# Recognition of a HicB Antitoxin by a Helical Minibinder

A tryptophan, with its broad indole ring, was the landmark of the site examined here. It lay on a strand of the target, a bacterial HicB family antitoxin, near a helix bearing both nonpolar and acidic side chains. The binding partner was a designed protein of 87 residues.

Target sequence: MSDKYAYRVMWSEEDQEYVGLCAEFPSLSWLDKSQEAAFKGIRKLVAESIDDMKSHHETIPEPLSSKKFSGKFIVRVTPERHRELVLEAQENKVSLNRYVNDKLAGSGRRG

Starting binder sequence: SEARYERLRRKAVALLEEAGIDAEVIERVLEEVQPIVSRLRGSPDRFKQQLPEEVREKLSDDQIEELLMLLLLMAQVEQEMAEERAQ

The two are predicted to dock like this:
């Protein structure tokens, strides 16, 4: 289970060490001078949390990789932004929904 | 939950008691070190510098690491409870 979690290791300029993180446990971190040790440390810390929770029949976080997403969500924008999106979609001859999706894909693409 | 916090706290106390740490020093760790442990972000070296000398002398490096992990999990539970109240 914990081997399916979204671990990250990155350099922390503030701490001058590598920090291991886990998306499913956002409050946990582990610092070490090497990437490998930071990764090992965060994995061990998460595993200990999971073992404690399981031994007391508490719910553990579902891995993000396993979660199901409907693809539907609501975004609140200013009335001015809403008008702009409607007009831009019309100018590009697509639905508002399609236009917004095109914008999201373009802003997330960098190489 | 409060129950998980207390379980983790008792495990930390038991670890220190089994190492022969005096109750007064154990209370100092819980009152002075535990509240700042999340700022240390799981750094064993920085954590050791915050420990009372008796604790550093009597615990092995592995025991110090385990103590750090227990205190970090307590801090996680505190944050989760605070977030629940903010909802």
């Amino acid at each position: 289970m914990s081997d399916k979690y979204a671990y990250r290791v990155m350099w922390s300029e503030e701490d001058q060490e590598y920090v291991g993180l886990c998306a499913e446990f956002p409050s946990l971190s582990w610092l070490d001078k090497s990437q490998e040790a930071a990764f090992k440390g965060i994995r061990k810390l998460v595993a200990e949390s999971i073992d404690d929770m399981k031994s007391h029949h508490e719910t553990i976080p579902e891995p993000l990789s396993s979660k199901k997403f409907s693809g539907k969500f609501i975004v609140r924008v200013t009335p001015e932004r809403h008008r702009e999106l409607v007009l831009e979609a019309q100018e590009n001859k697509v639905s508002l929904n399609r236009y917004v999706n095109d914008k999201l894909a373009g802003s997330g693409r960098r190489g | 939950s409060e129950a998980r916090y207390e379980r983790l706290r008792r495990k930390a106390v038991a670890l220190l008691e089994e190492a022969g740490i005096d109750a007064e020093v154990i209370e100092r760790v819980l009152e002075e070190v535990q509240p700042i442990v999340s700022r240390l972000r799981g750094s064993p070296d920085r954590f050791k510098q915050q420990l009372p000398e008796e604790v550093r002398e009597k615990l092995s490096d592995d025991q110090i690491e385990e103590l750090l992990m227990l205190l970090l999990l307590m801090a996680q539970v505190e944050q989760e409870m605070a977030e629940e109240r903010a909802q």

In the starting model, binder helix 5 lay across the target's Trp30, Leu45, Leu28 and Phe25. Basic residues of helix 1 faced the target's Asp52 and Glu58, while a loop and the start of helix 3 met its Asp15, Trp30 and Leu31. Each step introduced substitutions into the baseline, meaning the best design up to that point. All structures, and every gain, loss or tie described, were computed rather than measured.

## 1. Lys11Glu and Arg41Asn

The Lys11Glu/Arg41Asn variant was predicted to associate with the target far less readily than the baseline, and was set aside. In helix 1, Lys11 had formed a salt bridge with the target's Asp52, whereas the glutamate found no lasting partner. In the loop, Arg41 had paired with Asp15, hydrogen-bonded through its backbone to Ser29 and Leu31, and packed against Leu31. Asparagine only grazed the strand. Removing positive charge opposite acidic residues was the likely cause, although the share of each substitution was unknown.

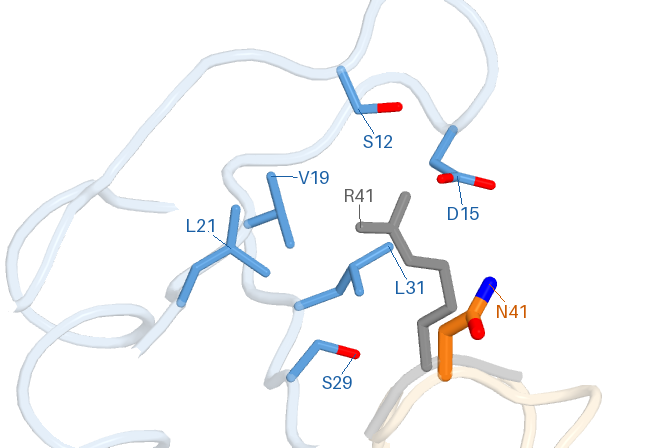
Arg41Asn near the target's Asp15, Ser29 and Leu31, with the old side chain in gray, the new one in orange and target residues in blue. Here and below, any dashes link polar atoms that lie close in one sampled model; the description keeps to bonds found in a majority of the models.

## 2. Leu8Ile and Gln76Lys

When Leu8Ile and Gln76Lys were modeled together, the complex was destabilized, and neither was kept. Ile8, in helix 1, rested against the target's Asp52, which leucine had scarcely reached. In helix 5, Gln76 had lain against Phe25 and Leu28, but lysine retained only Leu28. A charge beside these nonpolar residues may have been unfavorable. Binder Arg4 also lost its hydrogen bond to Ser49 and its packing against Met53 and Glu58.

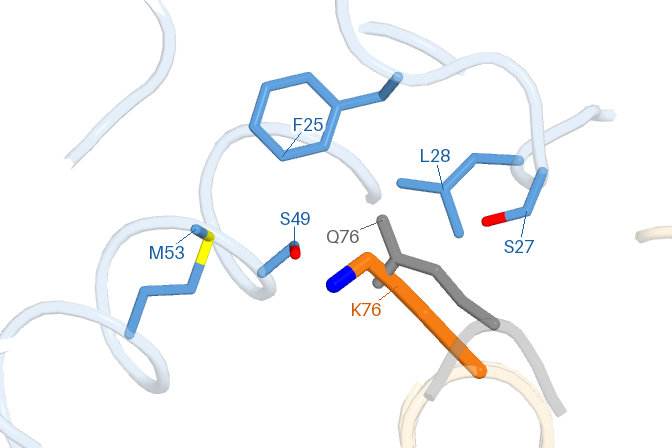
Gln76Lys beside the target's Phe25, Ser27 and Leu28.

## 3. Leu8Met and Asp45Glu

By the model's reckoning, the Leu8Met/Asp45Glu variant was a stronger binder than the baseline, which it replaced. The longer, flexible Met8 packed against the target's Asp52. In helix 3, binder Glu45 remained near the like-charged Glu17 of the target, as the aspartate had been. Binder Met69 gained contact with Gly41, while Arg4 lost its salt bridge to Asp52 and the loop lost some contact with Leu31. These mixed changes offered no clear explanation for the gain.

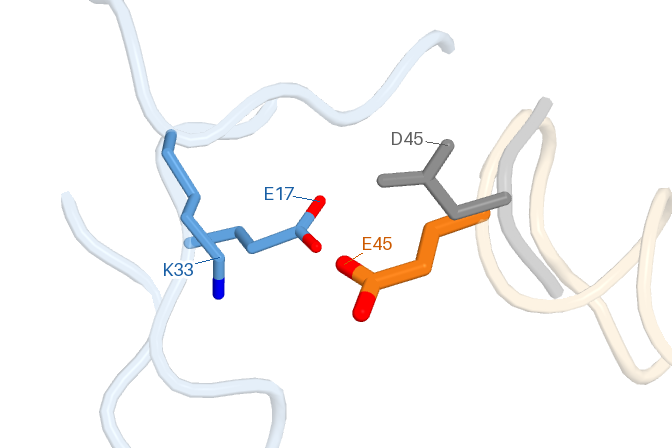
Asp45Glu with the target's Glu17 and Lys33.

## 4. Gln76Arg

Following Gln76Arg, the target was expected to be bound less well, so the glutamine stayed. In this baseline it touched only the target's Leu28, whereas arginine also reached Phe25 and hydrogen-bonded to Ser49. The added contacts thus did not account for the result. As with lysine, the cost of placing a charge against a nonpolar patch may have outweighed any benefit.

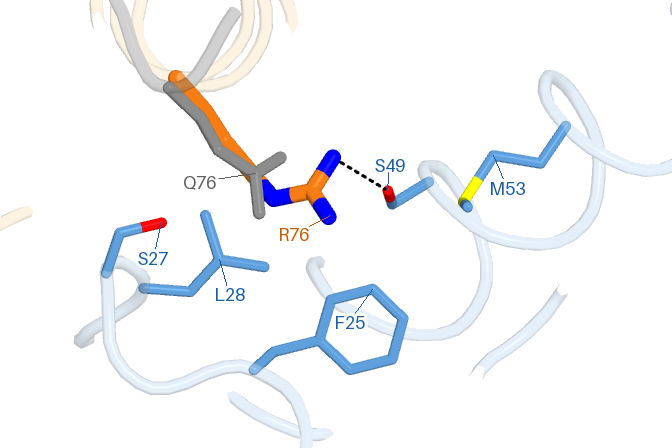
Gln76Arg among the target's Phe25, Leu28 and Ser49.

## 5. Arg7Gln and Leu68Met

With Arg7Gln and Leu68Met, computed association was less favorable, and the pair was dropped. Gln7, in helix 1, preserved the arginine's hydrogen bond and packing with the target's His56, but could not replace its salt bridges to Asp52 and Glu58. Binder Lys11 also parted from Asp52, although Arg4 paired with it instead. In helix 5, Met68 lay against Trp30 just as leucine had. The lost charge therefore seemed the likelier cause.

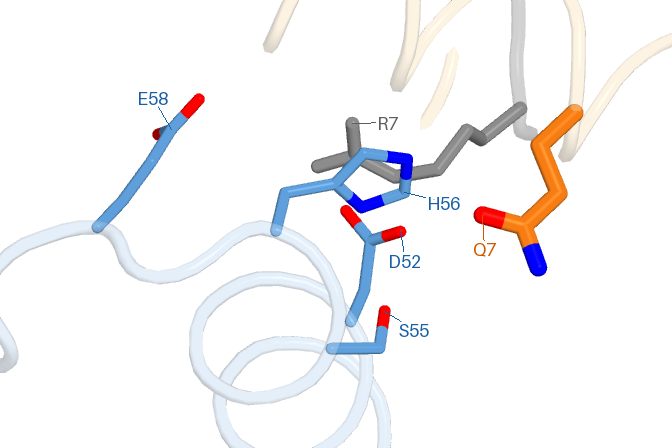
Arg7Gln facing the target's Asp52, His56 and Glu58.

## 6. Arg46His

Modeling Arg46His gave a less stable complex, and the baseline stood. From helix 3, Arg46 had formed a salt bridge with Asp15 in a target loop. Histidine, shorter and mostly uncharged at neutral pH, made no persistent contact with the target. Because this substitution was made alone, it pointed more directly to the value of that ion pair.

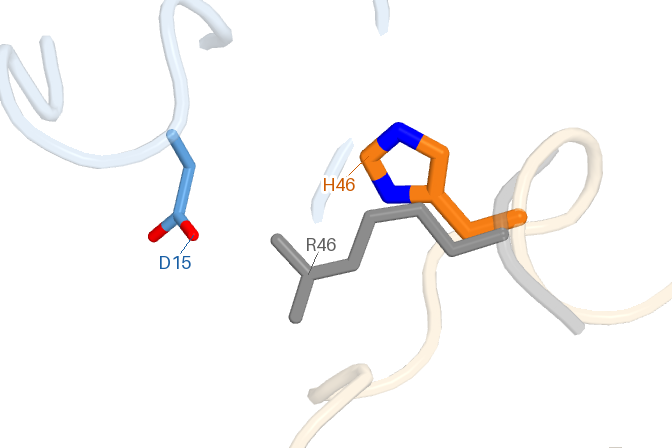
Arg46His opposite the target's Asp15.

## 7. Arg46Asp

The model rated the Arg46Asp variant a weaker binder than the baseline, and arginine was retained. The salt bridge to the target's Asp15 again disappeared, and the new carboxylate lay near Glu17. The backbone hydrogen bond between binder Gly42 and target Leu31 was also lost. A salt bridge gained between binder Glu65 and target Lys44 evidently did not compensate. Both replacements at position 46 suggested that this acidic region preferred a long, positive side chain.

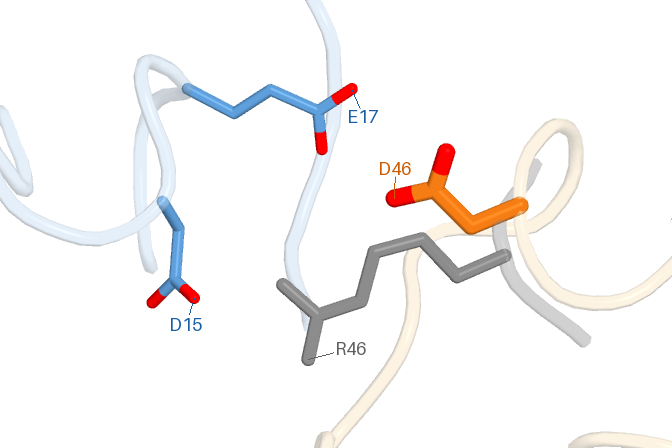
Arg46Asp near the target's Asp15 and Glu17.

## 8. Met8Leu and Leu72Ile

After Met8Leu and Leu72Ile, poorer binding was predicted, and neither was carried forward. Leu8 still touched the target's Asp52, and Ile72, in helix 5, kept the leucine's contacts with Trp30 and Leu45. Binder Met69 lost contact with Gly41, but otherwise the contacts explained little. Isoleucine branches closer to the backbone and may have fitted less snugly, or the loss of Met8 may have mattered.

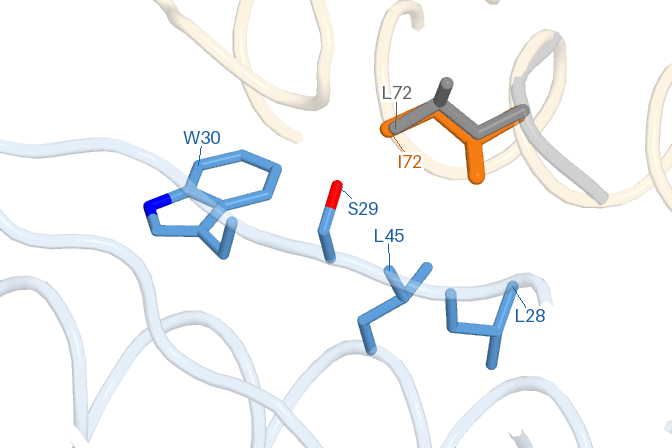
Leu72Ile against the target's Trp30 and Leu45.

## 9. Met8Leu and Leu73Asn

The variant carrying Met8Leu and Leu73Asn was computed to associate less readily than the baseline, and was discarded. Leu8 now made only glancing contact with the target's Asp52. In helix 5, Leu73 had packed against Leu28, Leu45, Glu48 and Ser49, of which asparagine kept only Ser49. A small polar amide was probably a poor cover for the target's leucines, though its effect could not be separated from that of Met8Leu.

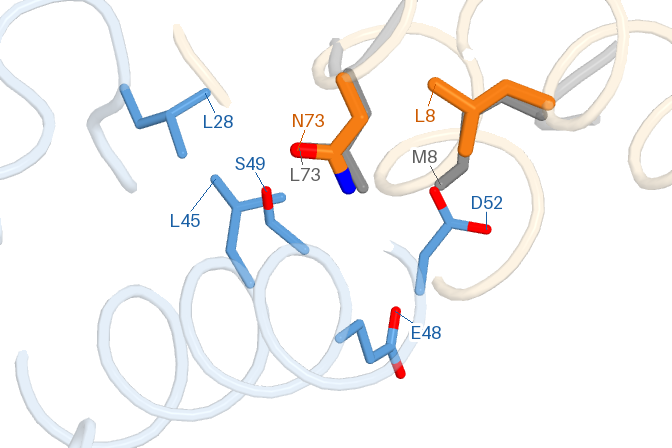
Leu73Asn and Met8Leu with the target's Leu28, Leu45, Glu48, Ser49 and Asp52.

## 10. Pro44Gly and Leu72Ala

When Pro44Gly and Leu72Ala were modeled, the complex was greatly destabilized, and both were rejected. Pro44, at the start of helix 3, had rested on the target's Trp30, which glycine merely brushed. Ala72 lost Trp30 and hardly reached Leu45. Binder Glu65 also left the indole, and the backbone hydrogen bond from Gly42 to Leu31 disappeared. Together, the smaller residues probably left the tryptophan poorly enclosed, and glycine may also have loosened the backbone.

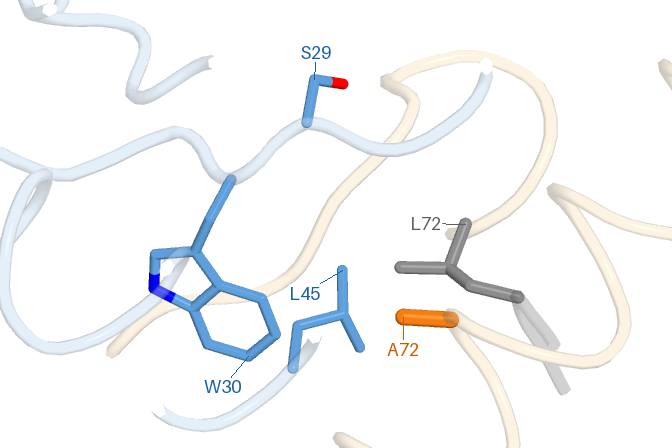
Leu72Ala beside the target's Trp30 and Leu45.

## 11. Leu73Ile and Gln76Tyr

In the model's estimate, the Leu73Ile/Gln76Tyr variant bound more strongly, and it became the baseline. Ile73 gave up the target's Leu28 but retained Leu45, Glu48 and Ser49. Tyr76 spread across Phe25, Ser27 and Leu28, where glutamine had touched only Leu28. Binder Gln79 also gained a hydrogen bond to Ser27. A large, uncharged ring plausibly suited this nonpolar patch, but neither substitution could be credited alone.

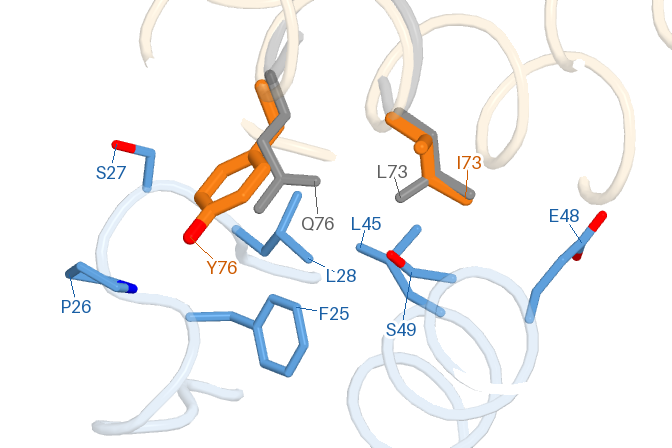
Leu73Ile and Gln76Tyr along the target's Phe25, Ser27, Leu28, Leu45, Glu48 and Ser49.

## 12. Arg7Asn and Met69Trp

Following Arg7Asn and Met69Trp, the target was expected to be bound far less well, and the baseline was unchanged. Asn7 still touched the target's His56 but lost the hydrogen bond to it, along with the salt bridges to Asp52 and Glu58. Binder Lys11 again parted from Asp52. In helix 5, Met69 had nestled among Trp30, Gly41, Lys44 and Leu45, whereas tryptophan contacted only Lys44. The rigid ring was presumably too bulky for that space, so both the charged and the nonpolar regions suffered.

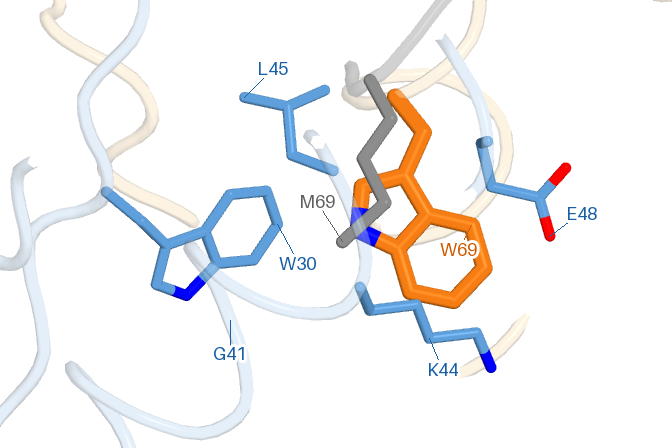
Met69Trp with the target's Trp30, Gly41, Lys44 and Leu45.

## 13. Leu70Met and Ile73Val

With Leu70Met and Ile73Val, predicted association fell sharply, and the pair was abandoned. Leu70, in helix 5, had only skimmed the target's Glu48, and methionine made no stable contact. Val73, one carbon smaller than isoleucine, lost Glu48 and only lightly touched Leu45 and Ser49. Binder Leu72 also lost its packing against Leu45. Poorer coverage of that target leucine was the likeliest explanation, though an effect of Met70 could not be excluded.

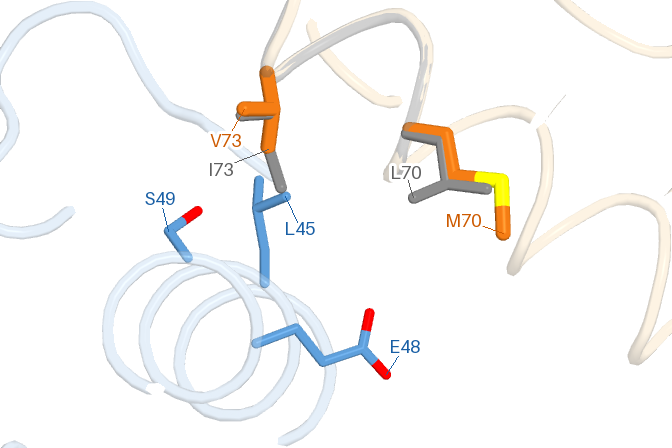
Ile73Val and Leu70Met near the target's Leu45, Glu48 and Ser49.

## 14. Leu72Gln

Leu72Gln markedly destabilized the modeled complex, so leucine was kept. Glutamine maintained contact with the target's Leu45 but lost Trp30, and no contacts changed elsewhere. Although similar to leucine in size, it brought a polar amide into nonpolar surroundings without gaining a hydrogen bond to the target. This isolated substitution suggested that hydrophobic packing at position 72 was central to the interface.

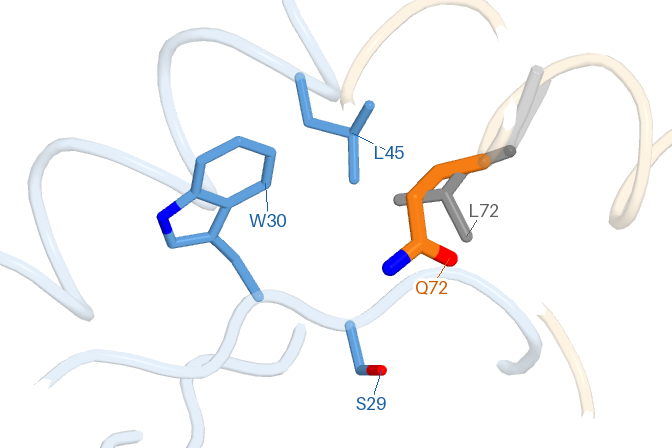
Leu72Gln beside the target's Ser29, Trp30 and Leu45.

## 15. Glu65Arg and Met69Ile

By the model's reckoning, the Glu65Arg/Met69Ile variant was about as good a binder as the baseline, and did not displace it. Arg65, in helix 5, still lay against the target's Trp30 and added a salt bridge to Asp32. Ile69 kept Trp30, Lys44 and Leu45, exchanging Gly41 for Glu48. Binder Glu66 also paired with Lys44. Either both substitutions were nearly neutral or their effects canceled.

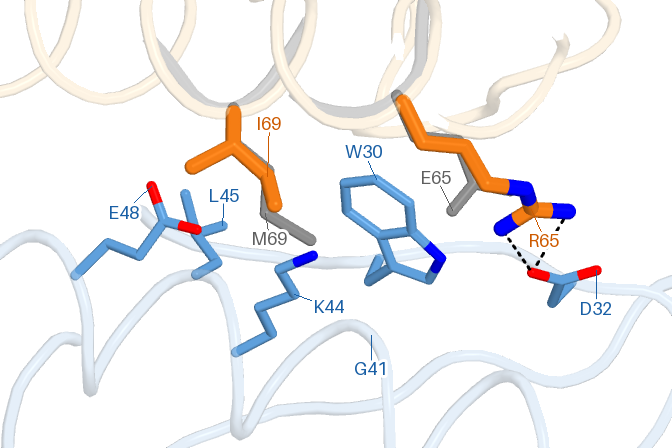
Met69Ile and Glu65Arg around the target's Trp30, Asp32, Lys44, Leu45 and Glu48.

## 16. Tyr76Met

After Tyr76Met, the target was predicted to be bound better than by the baseline, and the substitution was adopted. Methionine kept the tyrosine's packing against the target's Phe25 and Leu28 but not Ser27, and binder Gln79 lost its hydrogen bond to that serine. Binder Arg46 gained packing against Asp15. A flexible, nonpolar side chain may have conformed to the patch better than a ring, indicating that the kind of contact mattered more than its extent.

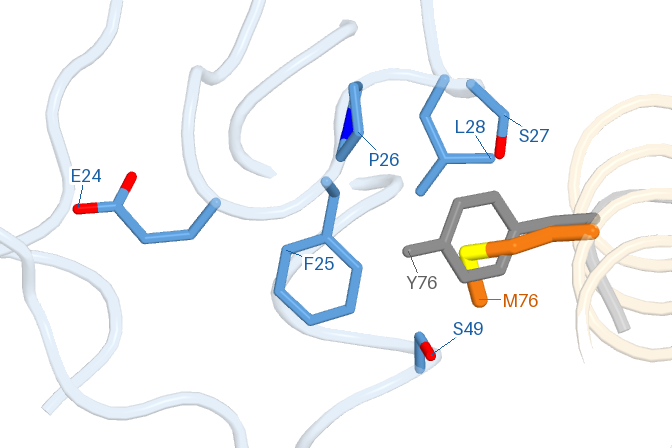
Tyr76Met against the target's Phe25, Ser27 and Leu28.

## What the target favored

The best design overall came from step 16 and differed from the start by Leu8Met, Asp45Glu, Leu73Ile and Gln76Met. Its predicted binding was far better than that of the starting design, and its interface was modeled with confidence.

Final binder sequence: SEARYERMRRKAVALLEEAGIDAEVIERVLEEVQPIVSRLRGSPERFKQQLPEEVREKLSDDQIEELLMLLLIMAMVEQEMAEERAQ

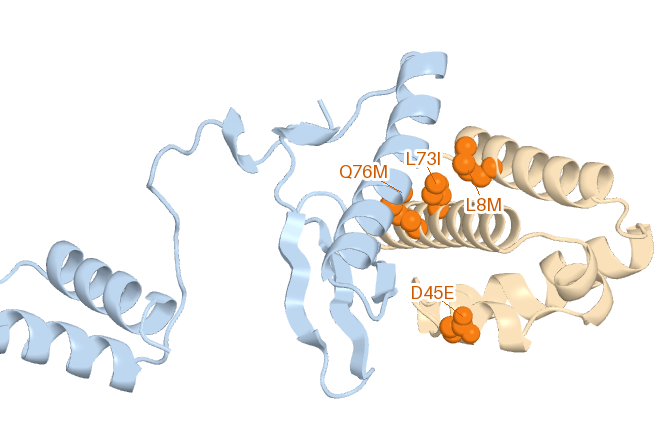
The whole final complex, with the target in pale blue, the binder in pale orange and the side chains that differ from the start as orange spheres.

The predictions favored a nonpolar center covering the target's Trp30 and Leu45, supplied by binder Pro44, Leu68, Met69, Leu72 and Ile73. Leucine was the preferred residue at 72. Position 69 appeared to suit methionine or isoleucine, and 73 isoleucine or leucine. At 76, facing the target's Phe25 and Leu28, methionine did best, ahead of tyrosine.

Around this center, the predictions favored long, basic side chains: binder Arg4, Arg7 and Lys11 toward the target's Asp52 and Glu58, and Arg41 and Arg46 toward Asp15. Of these, only Arg46 was tested alone, and Arg4 was never varied. Met8 and Glu45 were gained together, and their separate value remained uncertain.

The features to avoid, by these predictions, were polar or undersized residues at 72 and 73, a bulky ring at 69, positive charge at 76, and loss of positive charge opposite the target's acidic residues.